The target was the chemotaxis protein CheW from Methylophaga sp., or possibly one domain of it: MSDLKQIADHENALDLYFNDMFAEPMHDIVTSQAKHVTKDDHSTAFQALLIDINGLQLAIRTEEVKAILPWPETSLEQTPDTAHNELVMGLYNYASQQLKVINTANIVLPLEHRHNLATPSFLIIIGQGNFALSCHKINTVINLLPEDIRWRKNMTSRPWLAGIAMKKNCSIVSLDGLVNLLSPINLA

The starting binder was a nanobody of 124 residues: QVQLQESGGGLVQAGGSLRLSCAASEHNRFIFIAGWFRQAPGKEREFVAAIDTVRGSTYYADSVKGRFTISRDNAKRTQYLQMSSLKPEDTAVYYCAAQQYDTGDLSPERFDYWGQGTQVTVSS

Co-folded model of the target and the binder:
């Protein structure tokens, strides 16, 4: 079965976007430091939480999920740092900790698919408990076999994307790659 | 509008075993905590067991530790309560329950969805 046929059954524009991901970096200079964020656990089965971002299904390793909260009823806090970073939606205070809320859609979706997005429904607390993903829908937990994943070898573009599981119609998230994208670019 | 439905209750002799199941009526609603409570006549509803559906951590009331095992089949969106070494004091109506979000505690008021209950009777 060809890669184009498997991807095209999901969503044409998004499938074509991800079909090209291994050949064309989006921003070569920005992603150079992300090559070392990929975890070397390609050999073992794992469980993943499936989430949905405007039709794009992402898989997050369950060991990286710390909590799942409802989307806040109040506006997120803004600081000068968050206002200058389109990848962050703001700050949220939870359990005496301040969470940086990641704009997941602005990271994972092509620009043309970022229009008219509904308000997210969930915050997914990840990592050390200092970041949260914005998310519209949580599907279920699945088991993933590493042989069913097309792992990326070069992650300089889209360092958040570790691989694709075509049979499960999902993209495997690199948490370290995603968090590293939030750092400001040092170039003048 | 998740509706939960228990099954597997019945009459069993002391020392026996029983397995309860709980199925959801709406399969697209995510459940973070799956749990079991019970209520004997004239008593308040009490916590029995719970499982974090994402990380697999389990929690048990002291009265059932070592005798009851909670499990979750995420593919079927079903939780189970395996009850062993049953005692007459385990006689109660057993309710499955669920939290959609992390609420930080397992008290009954923190559970969003409840089943109708299934009777478990342990004869002496």
């Amino acid at each position: 079965m060809s890669d184009l046929k498997q991807i095209a059954d999901h969503e044409n524009a998004l499938d074509l976007y991800f079909n090209d991901m291994f050949a064309e970096p989006m921003h070569d200079i920005v992603t150079s430091q992300a090559k070392h964020v990929t975890k070397d656990d390609h050999s073992t089965a794992f469980q993943a939480l499936l989430i949905d971002i405007n039709g794009l299904q992402l898989a997050i390793r369950t060991e990286e999920v710390k909590a799942i909260l409802p989307w806040p009823e109040t506006s997120l806090e803004q600081t000068p740092d968050t206002a200058h970073n389109e990848l962050v939606m703001g700050l949220y205070n939870y359990a005496s900790q301040q969470l940086k809320v990641i704009n997941t859609a602005n990271i994972v979706l092509p620009l043309e698919h970022r229009h008219n997005l509904a308000t997210p429904s969930f915050l997914i607390i990840i990592g050390q408990g200092n970041f949260a993903l914005s998310c519209h829908k949580i599907n279920t937990v699945i088991n993933l076999l590493p042989e069913d994943i097309r792992w990326r070898k070069n992650m300089t573009s889209r360092p958040w994307l570790a691989g694709i599981a075509m049979k499960k119609n999902c993209s495997i998230v690199s948490l370290d790659g995603l968090v590293n994208l939030l750092s400001p670019i040092n170039l003048a | 509008q998740v509706q939960l439905q228990e099954s597997g209750g019945g009459l069993v002799q002391a020392g026996g075993s029983l397995r309860l199941s709980c199925a959801a009526s709406e399969h697209n609603r995510f459940i973070f905590i799956a749990g079991w409570f019970r209520q004997a006549p004239g008593k308040e509803r009490e916590f029995v067991a719970a499982i974090d559906t994402v990380r697999g951590s389990t929690y048990y009331a002291d009265s059932v530790k070592g005798r009851f095992t909670i499990s979750r089949d995420n593919a079927k969106r079903t939780q189970y309560l395996q009850m062993s070494s049953l005692k007459p004091e385990d006689t109660a109506v057993y309710y499955c329950a669920a939290q959609q979000y992390d609420t930080g505690d397992l008290s009954p008021e923190r559970f969003d969805y409840w089943g109708q209950g299934t009777q478990v009777t342990v004869s002496s």

The site lay mostly on CheW's strands and was rich in hydrophobic side chains. From the nanobody's CDR1, F30 rested against target L49, I68 and I138, with F32 also on I68. In CDR2, V54 met target T62 and V65, while R55 hydrogen-bonded to the backbone of target K66. In CDR3, Y101 covered target L69, P70 and F122, and D102 shared a backbone-to-backbone hydrogen bond with target I68. Framework residue N74 reached target T140 and V141.

Numbering runs sequentially along each chain and follows no antibody scheme. Every structure and binding effect here came from computation, not from experiment. Each step was built on, and compared with, the best design so far, called the reference.

Step 1 made the substitution F30R, and predicted affinity fell. The phenylalanine had occupied the greasy patch of target L49, I68 and I138, whereas the arginine variant could not be placed reliably on CheW. A charged side chain was probably a poor partner for those hydrocarbons.

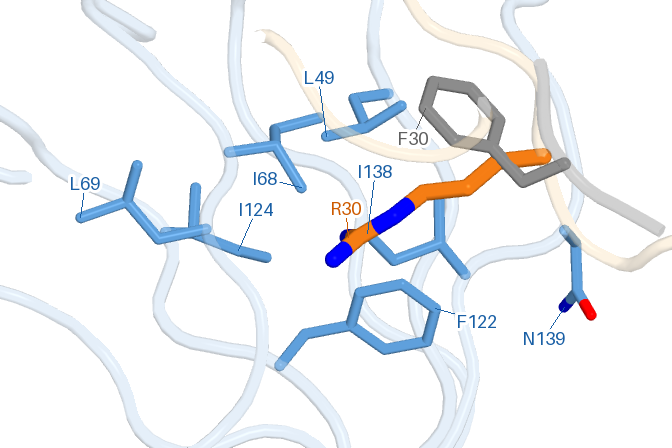
F30R overlaid on the earlier pose, with the old side chain in gray, the new one in orange, and target residues including L49, I68 and I138 in blue. Each close-up shows one of several predicted models, with close polar atoms joined by dashes; only those that persist from model to model count as bonds in the text.

Step 2 tried F30V, which also lowered predicted affinity. No dependable binding arrangement emerged. Valine kept the hydrophobic character but may have been too short to span the patch as the ring had.

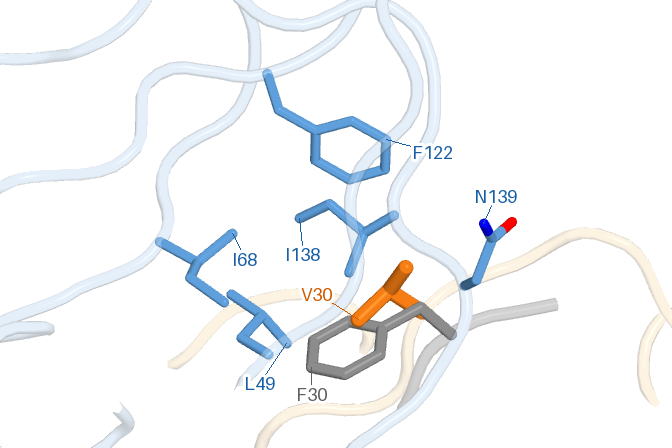
F30V laid onto the earlier pose beside target L49, I68, F122, I138 and N139.

With F32P and Y101L in step 3, predicted affinity dropped. The pair removed one aromatic ring from target I68 and another from target L69, P70 and F122, and the binder's placement became uncertain. Lost packing was a plausible cause, though either substitution could have been responsible.

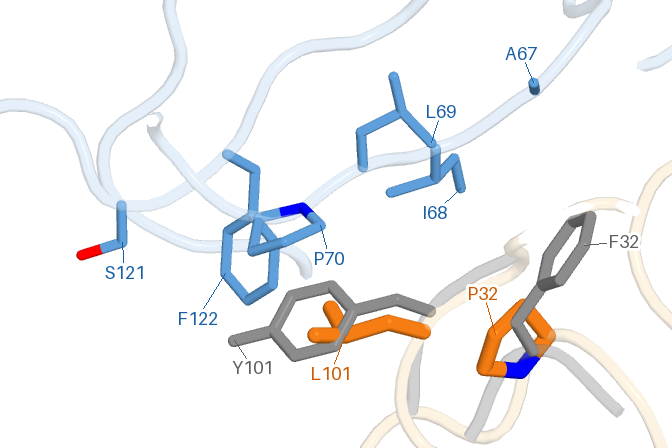
F32P and Y101L near target I68, L69, P70 and F122.

Step 4 introduced F30P alone, and predicted affinity went down. The model again found no convincing way to bind. As with arginine and valine, this suggested that the starting design depended on its ring against target L49, I68 and I138.

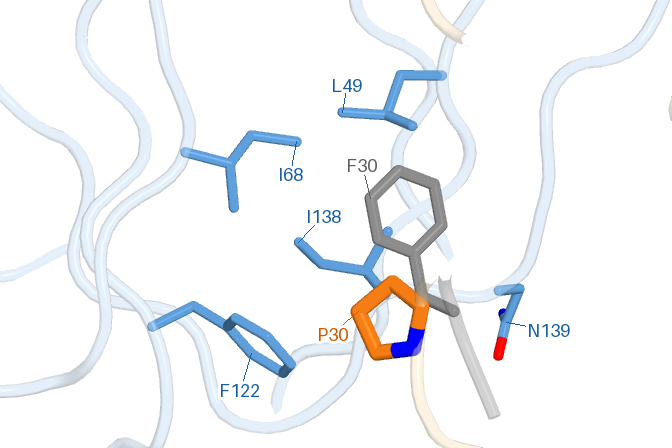
F30P superimposed on the earlier pose, facing target L49, I68 and I138.

Step 5 combined Y101V with D102Y, and predicted affinity declined. The original pair had supplied packing around target L69 and the backbone bond to target I68, but the variant's contacts were too uncertain to read. A tyrosine one position along apparently could not stand in for that arrangement.

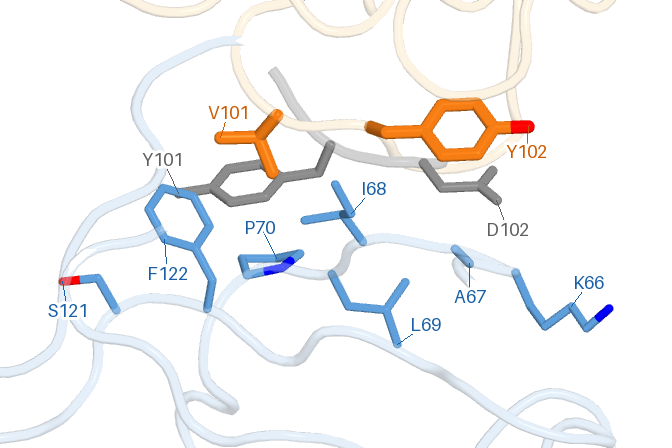
Y101V and D102Y along target K66 through P70, with F122 nearby.

Step 6 paired R29D with D52S, and predicted affinity rose. Neither position held a steady contact before or after, yet their neighbours shifted. Binder F30 left its hydrophobic patch for target T140, binder F32 gained target I138, and binder V54 gained target L49. The substitutions may have acted indirectly, by changing how the loops settled. Both entered the reference.

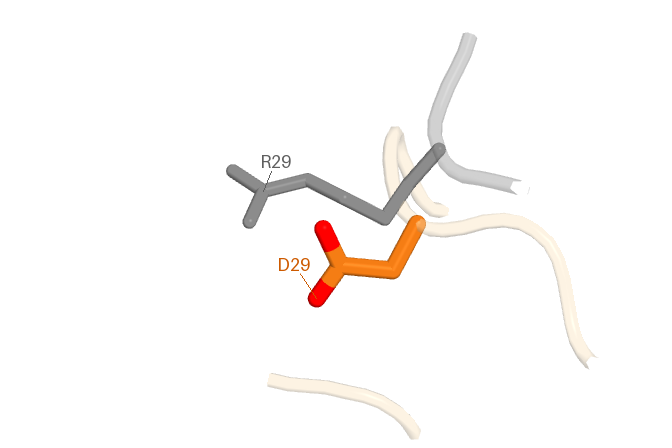
R29D, with no target residue close enough to be drawn.

In step 7, F30P and F111Y raised predicted affinity, and both were kept. Binder F30 had been leaning on target T140, and the proline only grazed target F122 and I138. Binder position 111 made no lasting contact with either side chain. The contrast with step 4 suggested that the ring had become dispensable after leaving its patch. Proline may also have stiffened the loop, but its effect could not be separated from that of F111Y.

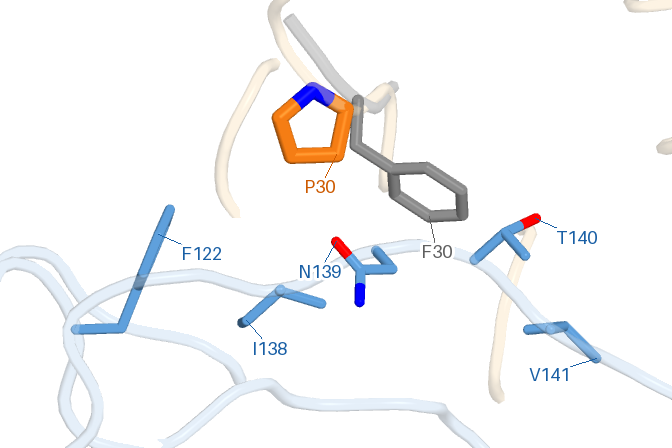
F30P beside target F122 and I138 through V141.

Step 8 brought R55H and D102S, and predicted affinity fell sharply. In the reference, binder R55 lay along target V65 and K66, while binder D102 both touched target I68 and bonded to its backbone. The variant had no trustworthy docked position. Both new side chains were shorter and may have lacked the reach to hold this stretch.

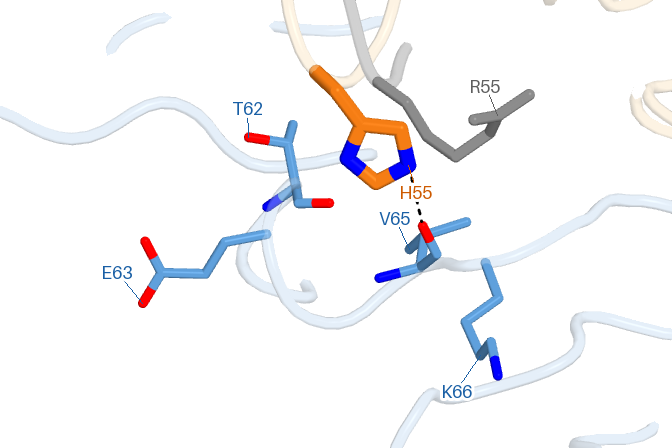
R55H with target T62, E63, V65 and K66.

Step 9 restored two starting residues through P30F and S52D, at a large cost in predicted affinity. The phenylalanine returned to target L49, I68 and I138, and binder R55 gained hydrogen bonds to the backbone of target V65 and K66. Binder position 52 still had no stable contact. However, binder F32, R55 and T103 lost their packing against target I138, V65 and L69, respectively. Refilling one patch seemed to disturb the fit across all three loops.

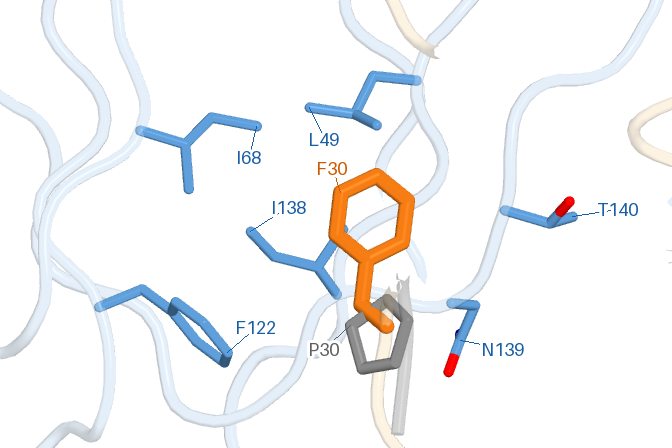
P30F among target residues including L49, I68 and I138.

Y101V and D102I, in step 10, sent predicted affinity steeply down. No reliable complex remained to compare with the old contacts on target I68, L69, P70 and F122. Valine offers less surface than tyrosine, and the result suggested that hydrophobicity alone was insufficient here.

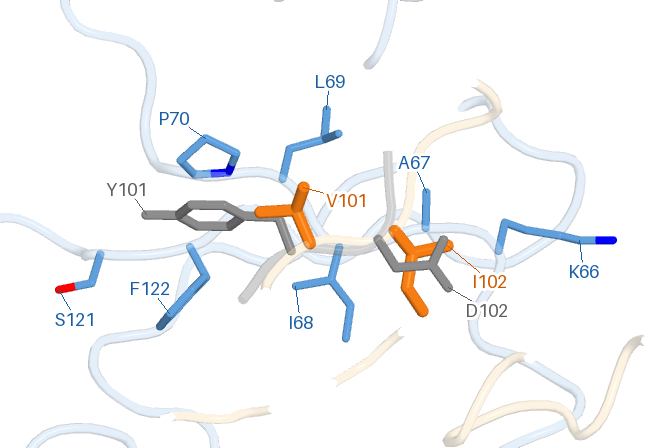
Y101V and D102I next to target I68, L69, P70 and F122.

Step 11 made the single substitution N28S, and predicted affinity increased. Neither asparagine nor serine engaged CheW consistently, so the contacts did not explain the gain. The serine joined the reference.

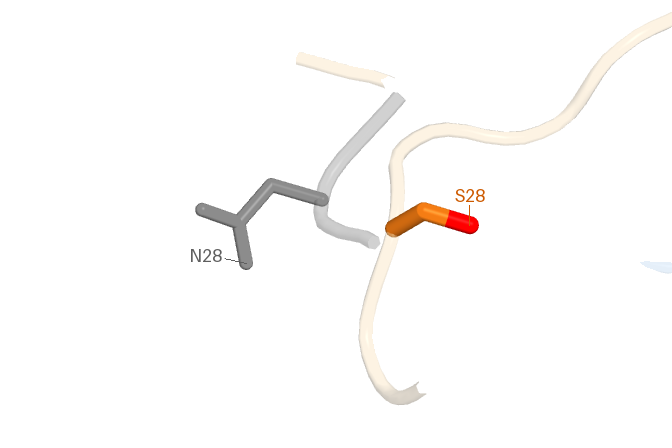
N28S, with no target residue within drawing distance.

After V54T and T103S in step 12, predicted affinity was far lower. Binder V54 had nestled against target T62, V65 and V141. Threonine kept only the V141 packing and made a backbone hydrogen bond to T62. Meanwhile, binder T103 had rested on target L69, where serine merely brushed that residue and I68. Each substitution gave up a methyl group, and the new bond apparently did not repay the lost nonpolar contact.

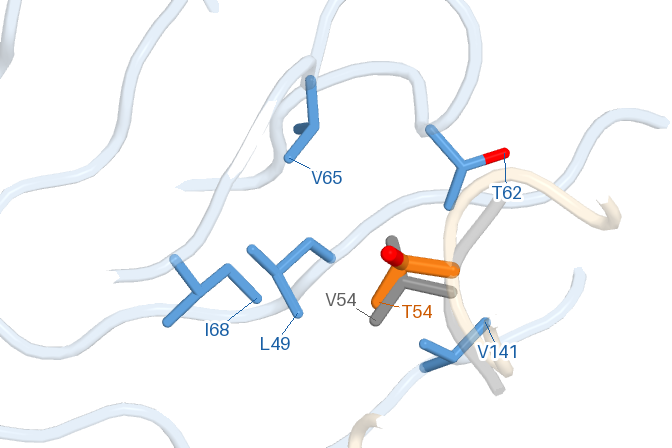
V54T with target L49, T62, V65, I68 and V141.

Step 13 tested P30I with D102E, and predicted affinity plunged. Isoleucine settled on target I138 and T140, where proline had only skimmed the surface. Glutamate preserved the backbone bond to target I68 but lost the packing there, and binder R55 came away from target V65 and K66. Those losses may have outweighed the fuller contact in CDR1.

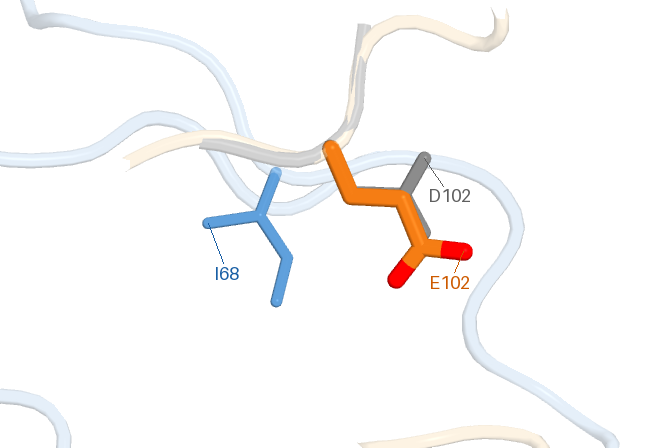
D102E beside target I68.

S107P and P108E, in step 14, left predicted affinity about the same. Neither binder position touched CheW steadily in either design, which probably explained the tolerance for a shifted proline and an added charge. The reference stood.

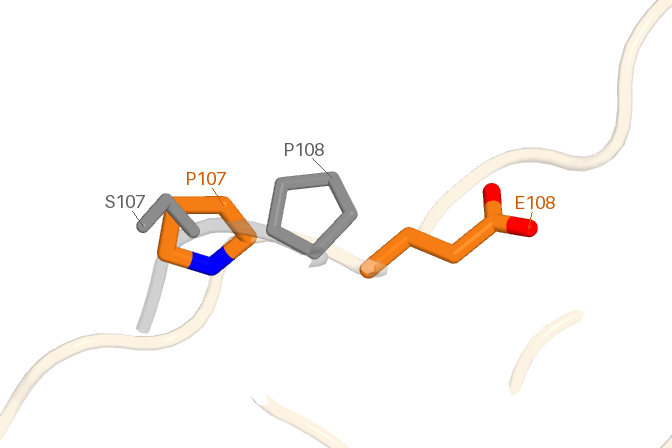
S107P and P108E, with no target residue near enough to show.

Step 15 substituted T103W, and predicted affinity was essentially unchanged. Tryptophan kept threonine's contact with target L69, added target P70 and formed a backbone hydrogen bond to target Y94. Binder D102 also picked up target A67, but binder R55 lost its hold on target V65 and K66. Gains and losses may have cancelled, and the substitution was not kept.

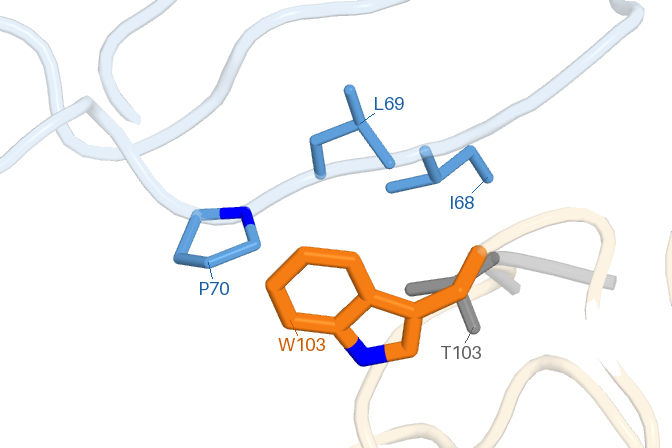
T103W against target I68, L69 and P70.

The best design was the reference from step 11, with predicted affinity far above that of the start. It carried N28S, R29D, F30P, D52S and F111Y: QVQLQESGGGLVQAGGSLRLSCAASEHSDPIFIAGWFRQAPGKEREFVAAISTVRGSTYYADSVKGRFTISRDNAKRTQYLQMSSLKPEDTAVYYCAAQQYDTGDLSPERYDYWGQGTQVTVSS

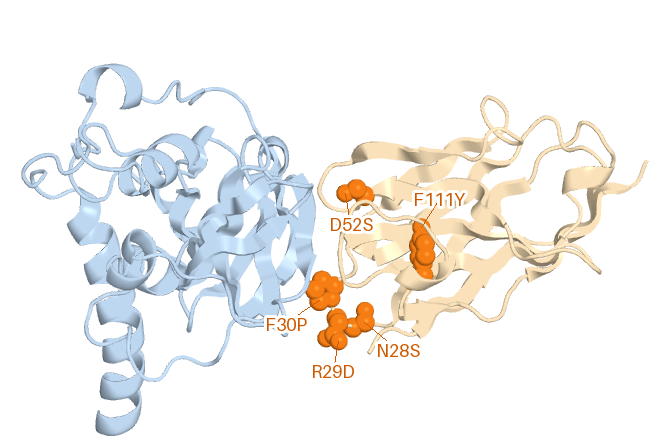
The whole final complex, with CheW in pale blue, the nanobody in pale orange and the side chains that differ from the start as orange spheres.

For this face of CheW, the predictions favored packing spread over all three loops. That meant aromatic rings at binder 32, on target I68 and I138, and at binder 101, on target L69, P70 and F122. It meant a small nonpolar valine at binder 54, against target T62, V65 and V141, and a long arginine at binder 55, along target V65 and K66. Aspartate at binder 102 combined packing with a backbone bond to target I68, while threonine or tryptophan at binder 103 reached target L69. Most of these positions were changed only in pairs, so their individual preferences remained inferences.

The predictions disfavored shrinking those side chains, or adding contact at one spot while loosening several others. Binder position 30 depended on context, preferring phenylalanine at the start but holding a barely engaged proline in the best design. None of the retained substitutions ended up in firm contact with CheW, so the favored approach was to preserve the central contacts and vary the residues around them.